# Tuning a minibinder against a STAS domain protein

The target is a STAS domain-containing protein from a Burkholderiales bacterium: MVRNGATISIVGAITIDNVSGLIETGRAKLDPGVREIDLRGLNEVDSSAIGLLLEWQRSAQARHGVCLRFTNLPENLRSLATLYDVLELIPAS

The starting design is an 85-residue helical minibinder: MLEEAARRIEEDPELRERAARAAARHPPSVSDIKRAIRRSSPEVRERLLRIFRRLFEIAYERARRRGKPELMLVVGFLYFLIRRQ

The predicted pose of the binder on its target:
């Protein structure tokens, strides 16, 4: 996870195999100054990725009173969110 | 409703097999879920359950409201696999 201003960029994978550790990483790195999560660099996802984004949003709201914006959703993540009919739960703007 | 769906899948072998076929094309796969659960500490399993419970509760209710019974089976089965460990 790479920070640039109010944006954190994520590269690689978010799957059931690593999502538990990313919850902890998010708790450590998503401080009150973070407002945007850039997902352009994701190249492997399953439905756990959507669950992680929802958990990060819940945590940011509960701990800091902020709403995260998720940008540049890769097509495979968008397809998964569409499949489960939950795309509207991922605020992109 | 999701907990009831998972319980019915757990208790009814015919429904469970139908749900498994419906879920076969959705990542994470059944084998991926089983592998991840088997390798996980209880603490990791609780985190996985928390993440998937929230997502699948929303998806199940939306599928129910929008008349998508196939998706209801998929979500119910995936949740059943995760919570039974």
């Amino acid at each position: 996870m790479v920070r640039n201003g109010a944006t954190i960029s994520i590269v690689g994978a978010i799957t059931i195999d690593n999502v538990s550790g990313l919850i902890e990483t998010g708790r450590a790195k998503l401080d009150p100054g973070v407002r945007e999560i850039d997902l352009r660099g994701l190249n492997e996802v399953d439905s756990s990725a959507i669950g992680l984004l929802l958990e990060w949003q819940r945590s940011a709201q509960a701990r800091h009173g902020v709403c995260l914006r998720f940008t540049n959703l890769p097509e495979n993540l968008r397809s998964l969110a569409t499949l489960y009919d939950v795309l509207e739960l991922i605020p992109a703007s | 409703m999701l907990e009831e769906a998972a319980r019915r899948i757990e208790e009814d072998p015919e429904l469970r097999e139908r749900a498994a076929r419906a879920a076969a094309r959705h990542p994470p796969s059944v084998s991926d879920i089983k592998r991840a659960i088997r390798r996980s500490s209880p603490e990791v399993r609780e985190r996985l359950l928390r993440i998937f419970r929230r997502l699948f509760e929303i998806a199940y209710e939306r599928a129910r409201r929008r008349g998508k019974p196939e998706l209801m089976l998929v979500v119910g089965f995936l949740y059943f696999l995760i919570r039974r460990q």

The site is largely helical. It includes the target's hydrophobic I16, I50, L80, L83, Y84 and L89, the small polar S47 and S48, and the acidic D85 and E88. The binder meets it mainly with its third, fourth and fifth helices.

All structures and affinity changes here are computed, not measured. Each variant is built on and compared with the best design so far, called the template. Changes always refer to binder residues.

## 1. L55→Y

L55, in helix 4, packs against target S47 and I50. With tyrosine, predicted affinity is much lower, and no reliable binding pose emerges. The space probably fits a leucine but not a long, rigid ring with a polar tip.

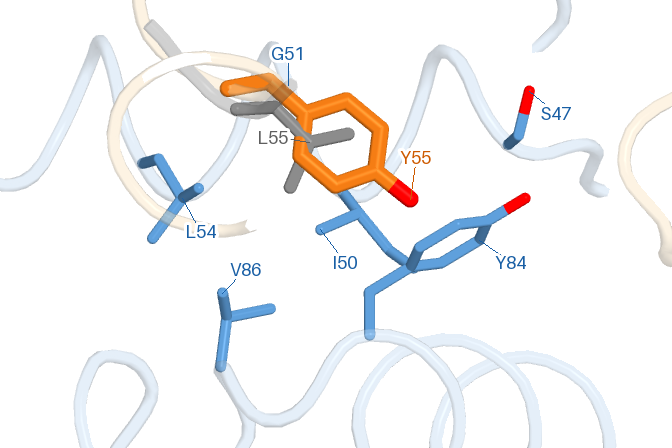
L55→Y near target S47 and I50, with the old side chain gray, the new one orange and target residues blue. These views use one predicted model apiece and draw its polar contacts as dashes; the description keeps to bonds found in a majority of the models.

## 2. R62→Y

R62, in helix 4, forms a salt bridge with target E88, hydrogen-bonds to the D85 backbone and packs against L89. The change is computed to be strongly unfavorable, leaving the pose uncertain. Tyrosine lacks arginine's charge and flexibility, both of which likely matter at this acidic patch.

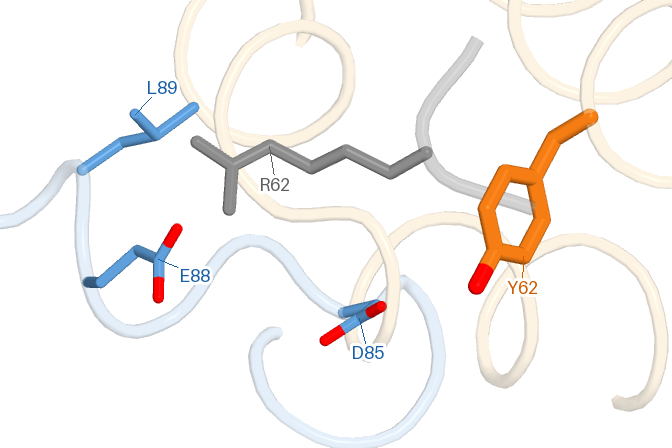
R62→Y, laid onto the template's pose, near target D85, E88 and L89.

## 3. A36→V

A36, in helix 3, rests against target I16. Valine is expected to enhance affinity, and this variant becomes the template. The partner is still I16, but two extra methyl groups plausibly cover its hydrophobic surface better.

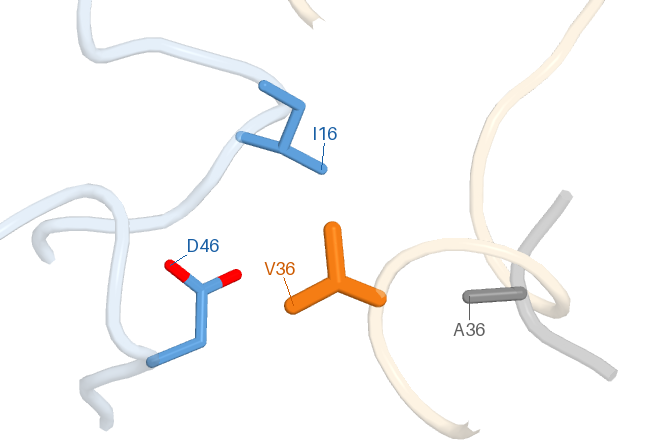
A36→V near target I16 and D46, with the old binder laid onto the new pose.

## 4. I58→L + A59→W

In helix 4, I58 touches target L54 and A59 touches target Y84. Predicted affinity falls sharply for the pair, and the binder finds no dependable pose. Tryptophan in an alanine's space is the likelier cause, though neither change is tried alone.

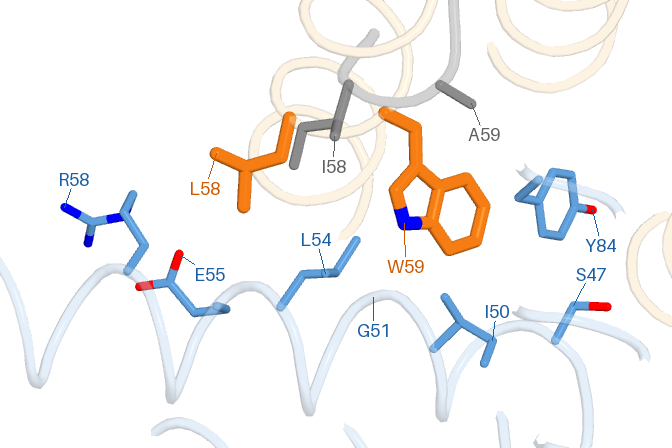
I58→L + A59→W near target I50, L54 and Y84.

## 5. F56→I

F56, also in helix 4, packs against target Y84. Isoleucine is expected to reduce affinity greatly, and the placement of the binder becomes uncertain. Although still hydrophobic, a short, branched side chain probably cannot replace the ring's reach and broad surface.

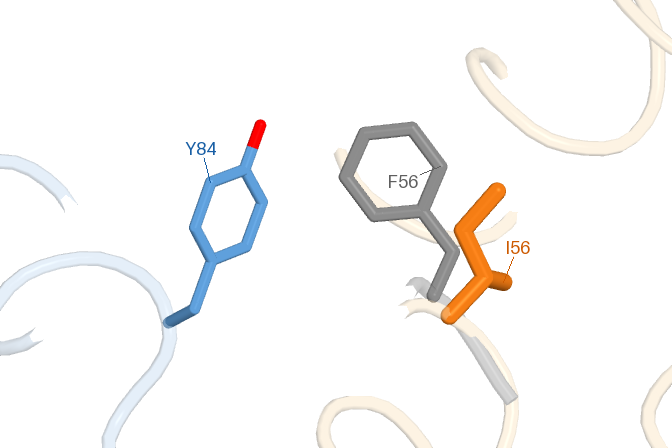
F56→I near target Y84.

## 6. I33→M + F52→Y

I33, in helix 3, has no consistent target contact in the template, while F52, in helix 4, lies against target I16, S47 and S48. Together the changes are computed to be favorable, and both enter the template.

M33 only grazes target S47. Y52 keeps the ring's packing and adds hydrogen bonds to target S47 and the S48 backbone. A hydroxyl suits this polar spot and may explain the gain, but the pairing leaves the credit unsettled.

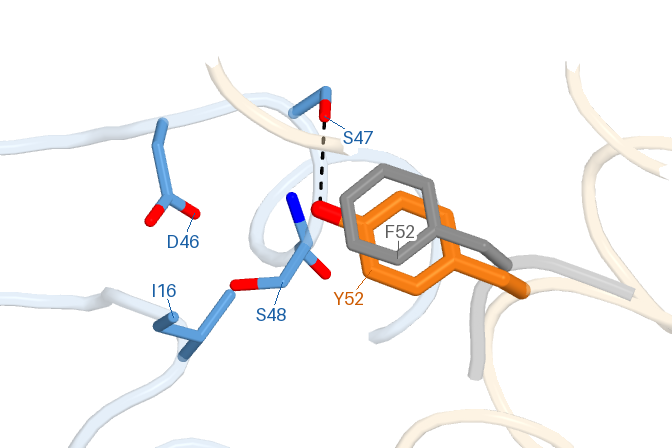
F52→Y near target I16, S47 and S48.

## 7. R47→L

The binder's R47, in helix 4, packs against target S20. Predicted affinity is much lower with leucine. L47 still touches S20, but binder I58 loses contact with target L54. Arginine may better suit this polar edge, where it pairs with target E24 in the starting design, though that salt bridge is not evident in the template.

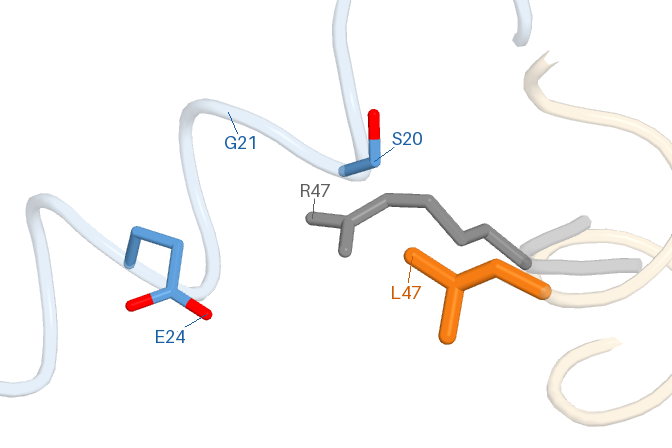
R47→L near target S20 and E24.

## 8. V36→A + Y52→F

V36 lightly touches target I16, and Y52 packs against I16 while hydrogen-bonding to target S47 and S48. Restoring both original residues is computed to be highly unfavorable.

A36 and F52 both pack against the target, but the hydroxyl's hydrogen bonds are gone. Binder D32 also loses its hydrogen bonds to target S47, and binder L78 leaves target Y84. Y52 may therefore support a wider polar network, although the two reversions cannot be separated. M33 on its own does not preserve the predicted gains.

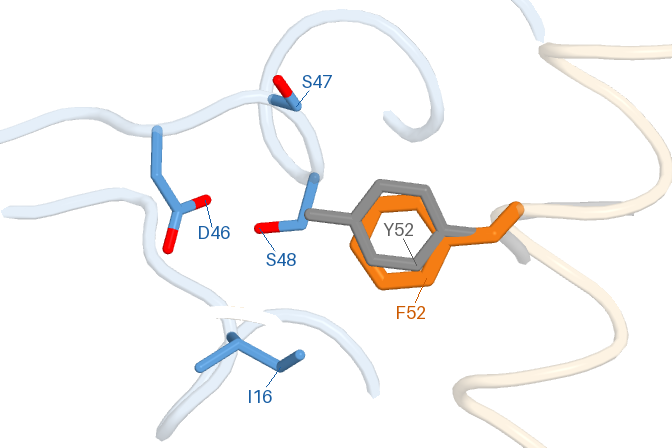
Y52→F near target I16, S47 and S48.

## 9. L78→I

L78, in helix 5, packs against target Y84. Its isomer isoleucine gives a far lower predicted affinity. I78 only brushes Y84, and firmer packing of binder V36 on target I16 does not compensate. Branching closer to the backbone probably leaves the side chain short of the ring.

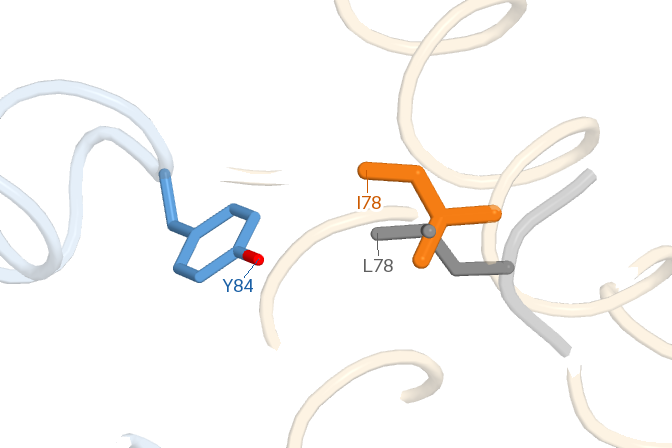
L78→I near target Y84.

## 10. K68→T

K68, in the loop between helices 4 and 5, forms a salt bridge with target D85. Threonine is expected to reduce affinity substantially.

T68 makes no lasting target contact, and the pose shifts. Binder D32 loses its hydrogen bonds to target S47, and binder R39 loses its salt bridge to target D17. The lysine's charge and length seem to help position the whole binder.

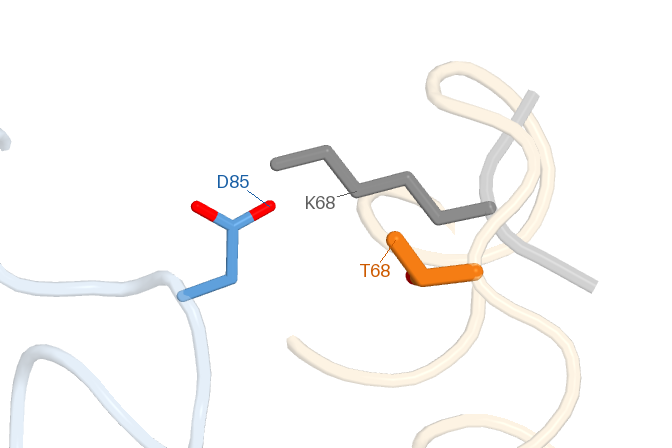
K68→T near target D85.

## 11. S31→E

S31, in helix 3, has no regular contact with the target. With glutamate, predicted affinity drops steeply. E31 makes no regular contact either, and binder L55 even gains one with target Y84, so the contacts do not explain the loss. Added negative charge near an acidic site is one possibility.

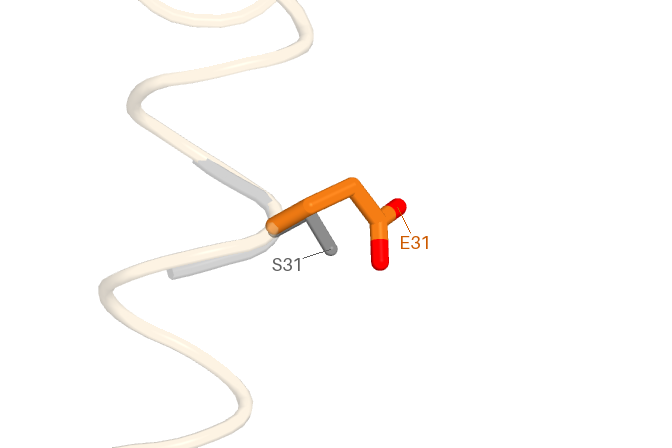
S31→E, with no target residue close enough to draw.

## 12. S29→L

S29, in helix 3, hydrogen-bonds to target Y84. Predicted affinity is higher with leucine, which is carried forward in the template.

L29 packs against target L83 and Y84. Binder P28 replaces H26 against L83, and V36 settles onto target I16, while binder R66 loses its salt bridge to target E88. On this hydrophobic patch, burying nonpolar surface appears to be worth more than the serine's hydrogen bond.

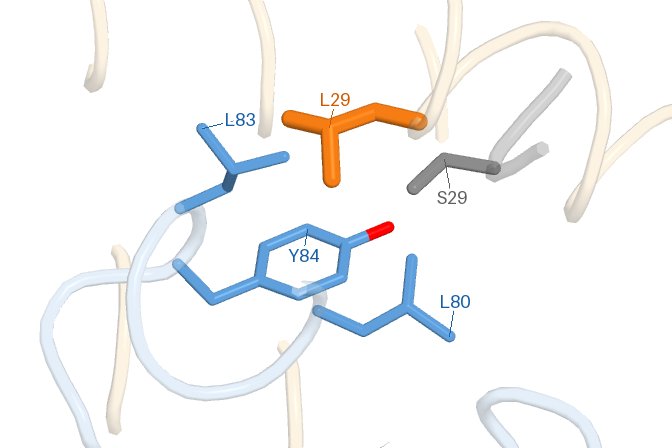
S29→L near target L80, L83 and Y84.

## 13. R84→S

The binder's R84, at the end of helix 5, makes no consistent target contact. Serine leaves predicted affinity essentially unchanged, so the template stays. S84 is likewise out of contact, and a new salt bridge between binder R35 and target E44 brings no clear benefit.

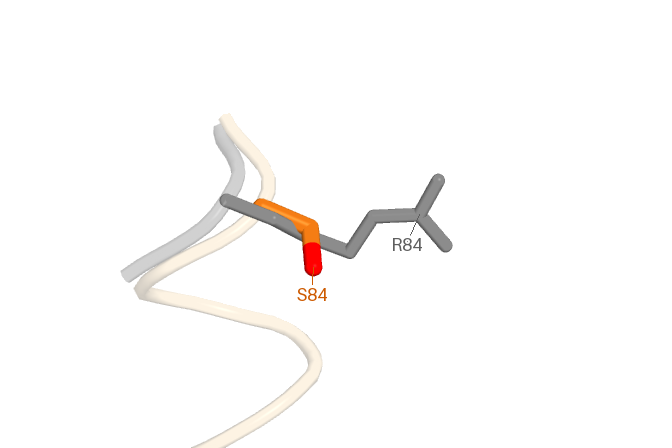
R84→S, with no target residue near enough to show.

## 14. L29→K + I58→F

L29 packs against target L83 and Y84, and I58 against target L54. The combination is computed to be very unfavorable and yields no trustworthy pose. Lysine would put a charge on a hydrophobic patch, and phenylalanine might crowd L54. Either or both could be responsible.

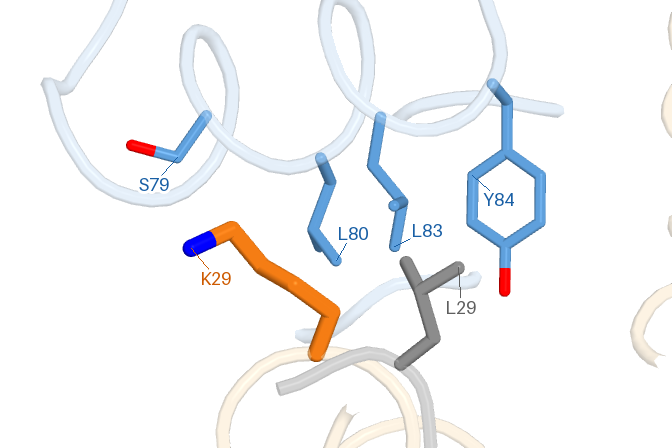
L29→K near target L80, L83 and Y84.

## 15. L55→F + Y79→N

L55 touches target I50, whereas Y79, in helix 5, has no stable target contact. These changes are expected to reduce affinity considerably.

F55 reaches target I50, L54 and Y84, and N79 stays out of contact. However, binder P28 and L29 lose target L83, while binder D32 leaves target L80 and approaches the like-charged D46. As with tyrosine at 55, the ring may be too bulky, here displacing helix 3 despite gaining contacts of its own. Removing Y79 could also disturb the binder's fold.

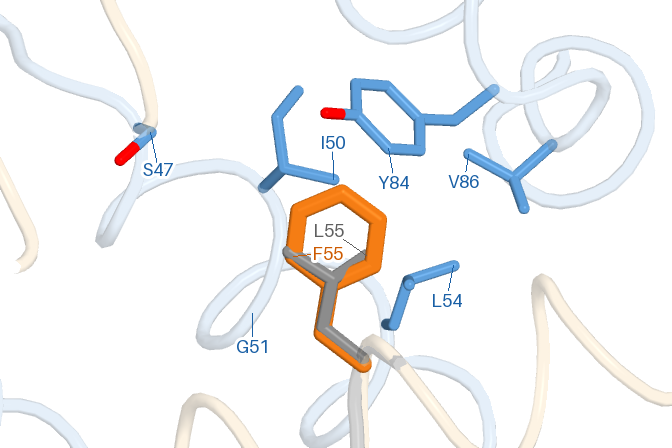
L55→F near target I50, L54 and Y84.

## 16. A6→R

A6 lies in helix 1, off the interface. Arginine is computed to be neutral and is not kept. It makes no steady target contact either, so its charge probably has no partner.

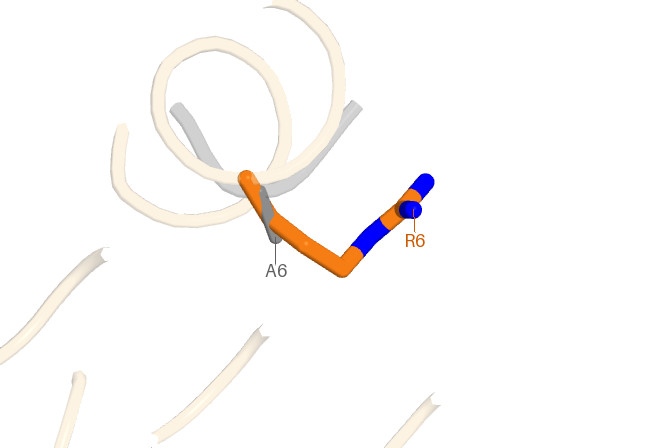
A6→R, with no target residue within drawing range.

## 17. L15→V

L15, in helix 2, also lies outside the interface. Predicted affinity is about the same with valine, and the template keeps leucine. The smaller side chain remains away from the target, which likely explains the tolerance.

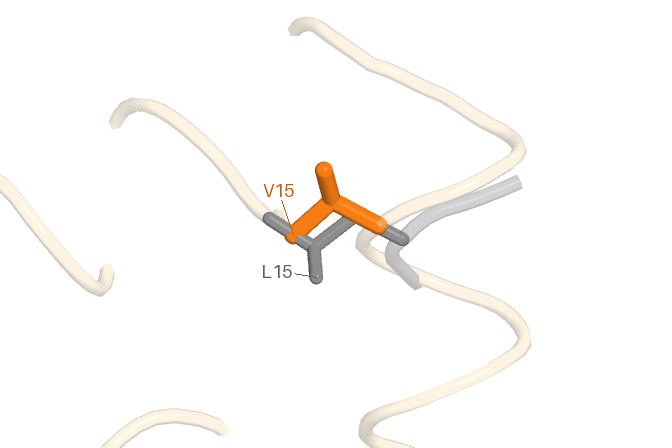
L15→V, with no target residue close enough to appear.

## 18. V75→I

V75, in helix 5, packs against target Y84. Isoleucine is expected to make little difference to affinity and is not adopted. I75 holds the Y84 contact while binder A59 loses it, so the extra carbon may simply redistribute packing around the ring.

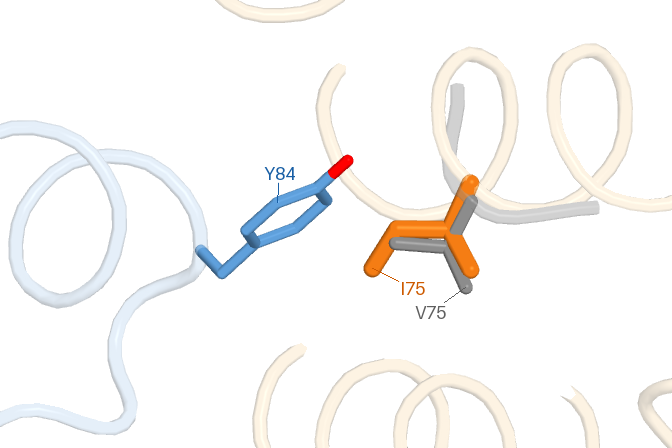
V75→I near target Y84.

## 19. S31→A

S31 still has no regular target contact. Alanine has no appreciable effect on predicted affinity, and the template is unchanged. A31 gains no contact. The serine hydroxyl thus seems dispensable, and the earlier penalty probably reflects glutamate's charge or size.

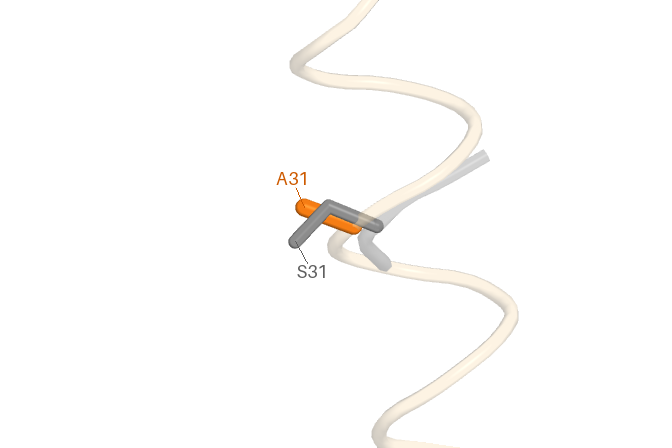
S31→A, with no target residue near enough to include.

## What the target wants from a binder

The best design is variant 12, which carries S29→L + I33→M + A36→V + F52→Y. Its predicted affinity is much higher than that of the starting design, and its interface is modelled with confidence.

Its sequence is: MLEEAARRIEEDPELRERAARAAARHPPLVSDMKRVIRRSSPEVRERLLRIYRRLFEIAYERARRRGKPELMLVVGFLYFLIRRQ

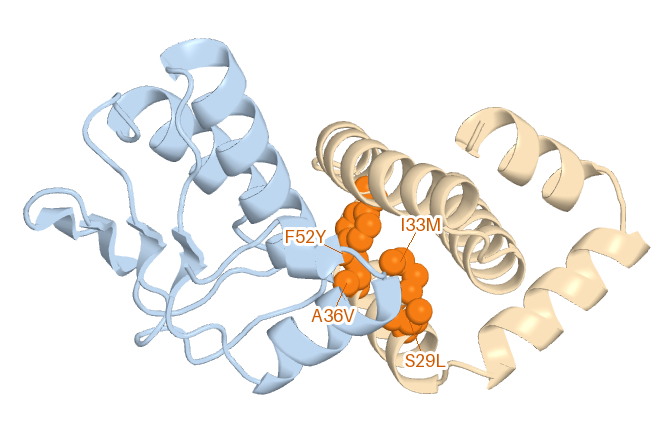
The final complex, with the target pale blue, the binder pale orange and side chains that differ from the start as orange spheres.

The predictions favor a closely fitted hydrophobic shell around target Y84, supplied by binder L29, F56, A59, L71, V75 and L78. Shape matters: phenylalanine at 56 and leucine at 78 both fare far better than isoleucine, while 75 accepts valine or isoleucine. Leucine is also preferred at 55, against target I50, and valine improves on alanine at 36, against target I16.

Around this core, the favored design meets target S47 and S48 with hydrogen bonds from binder Y52, joined at S47 by D32. Long, positive side chains face the acidic edges: binder R62, R66 and K68 at target D85 and E88, and R39 at target D17 and E44. Binder R47 is best retained beside target S20.

The predictions argue against removing the charges at binder positions 47, 62 and 68, and against glutamate at 31. Aromatic rings at 55 also look unfavorable, as do, on the weaker evidence of paired changes, extra bulk at 58 or 59 and lysine at 29. The changes tried at 6, 15 and 84, outside the interface, offer no predicted gain.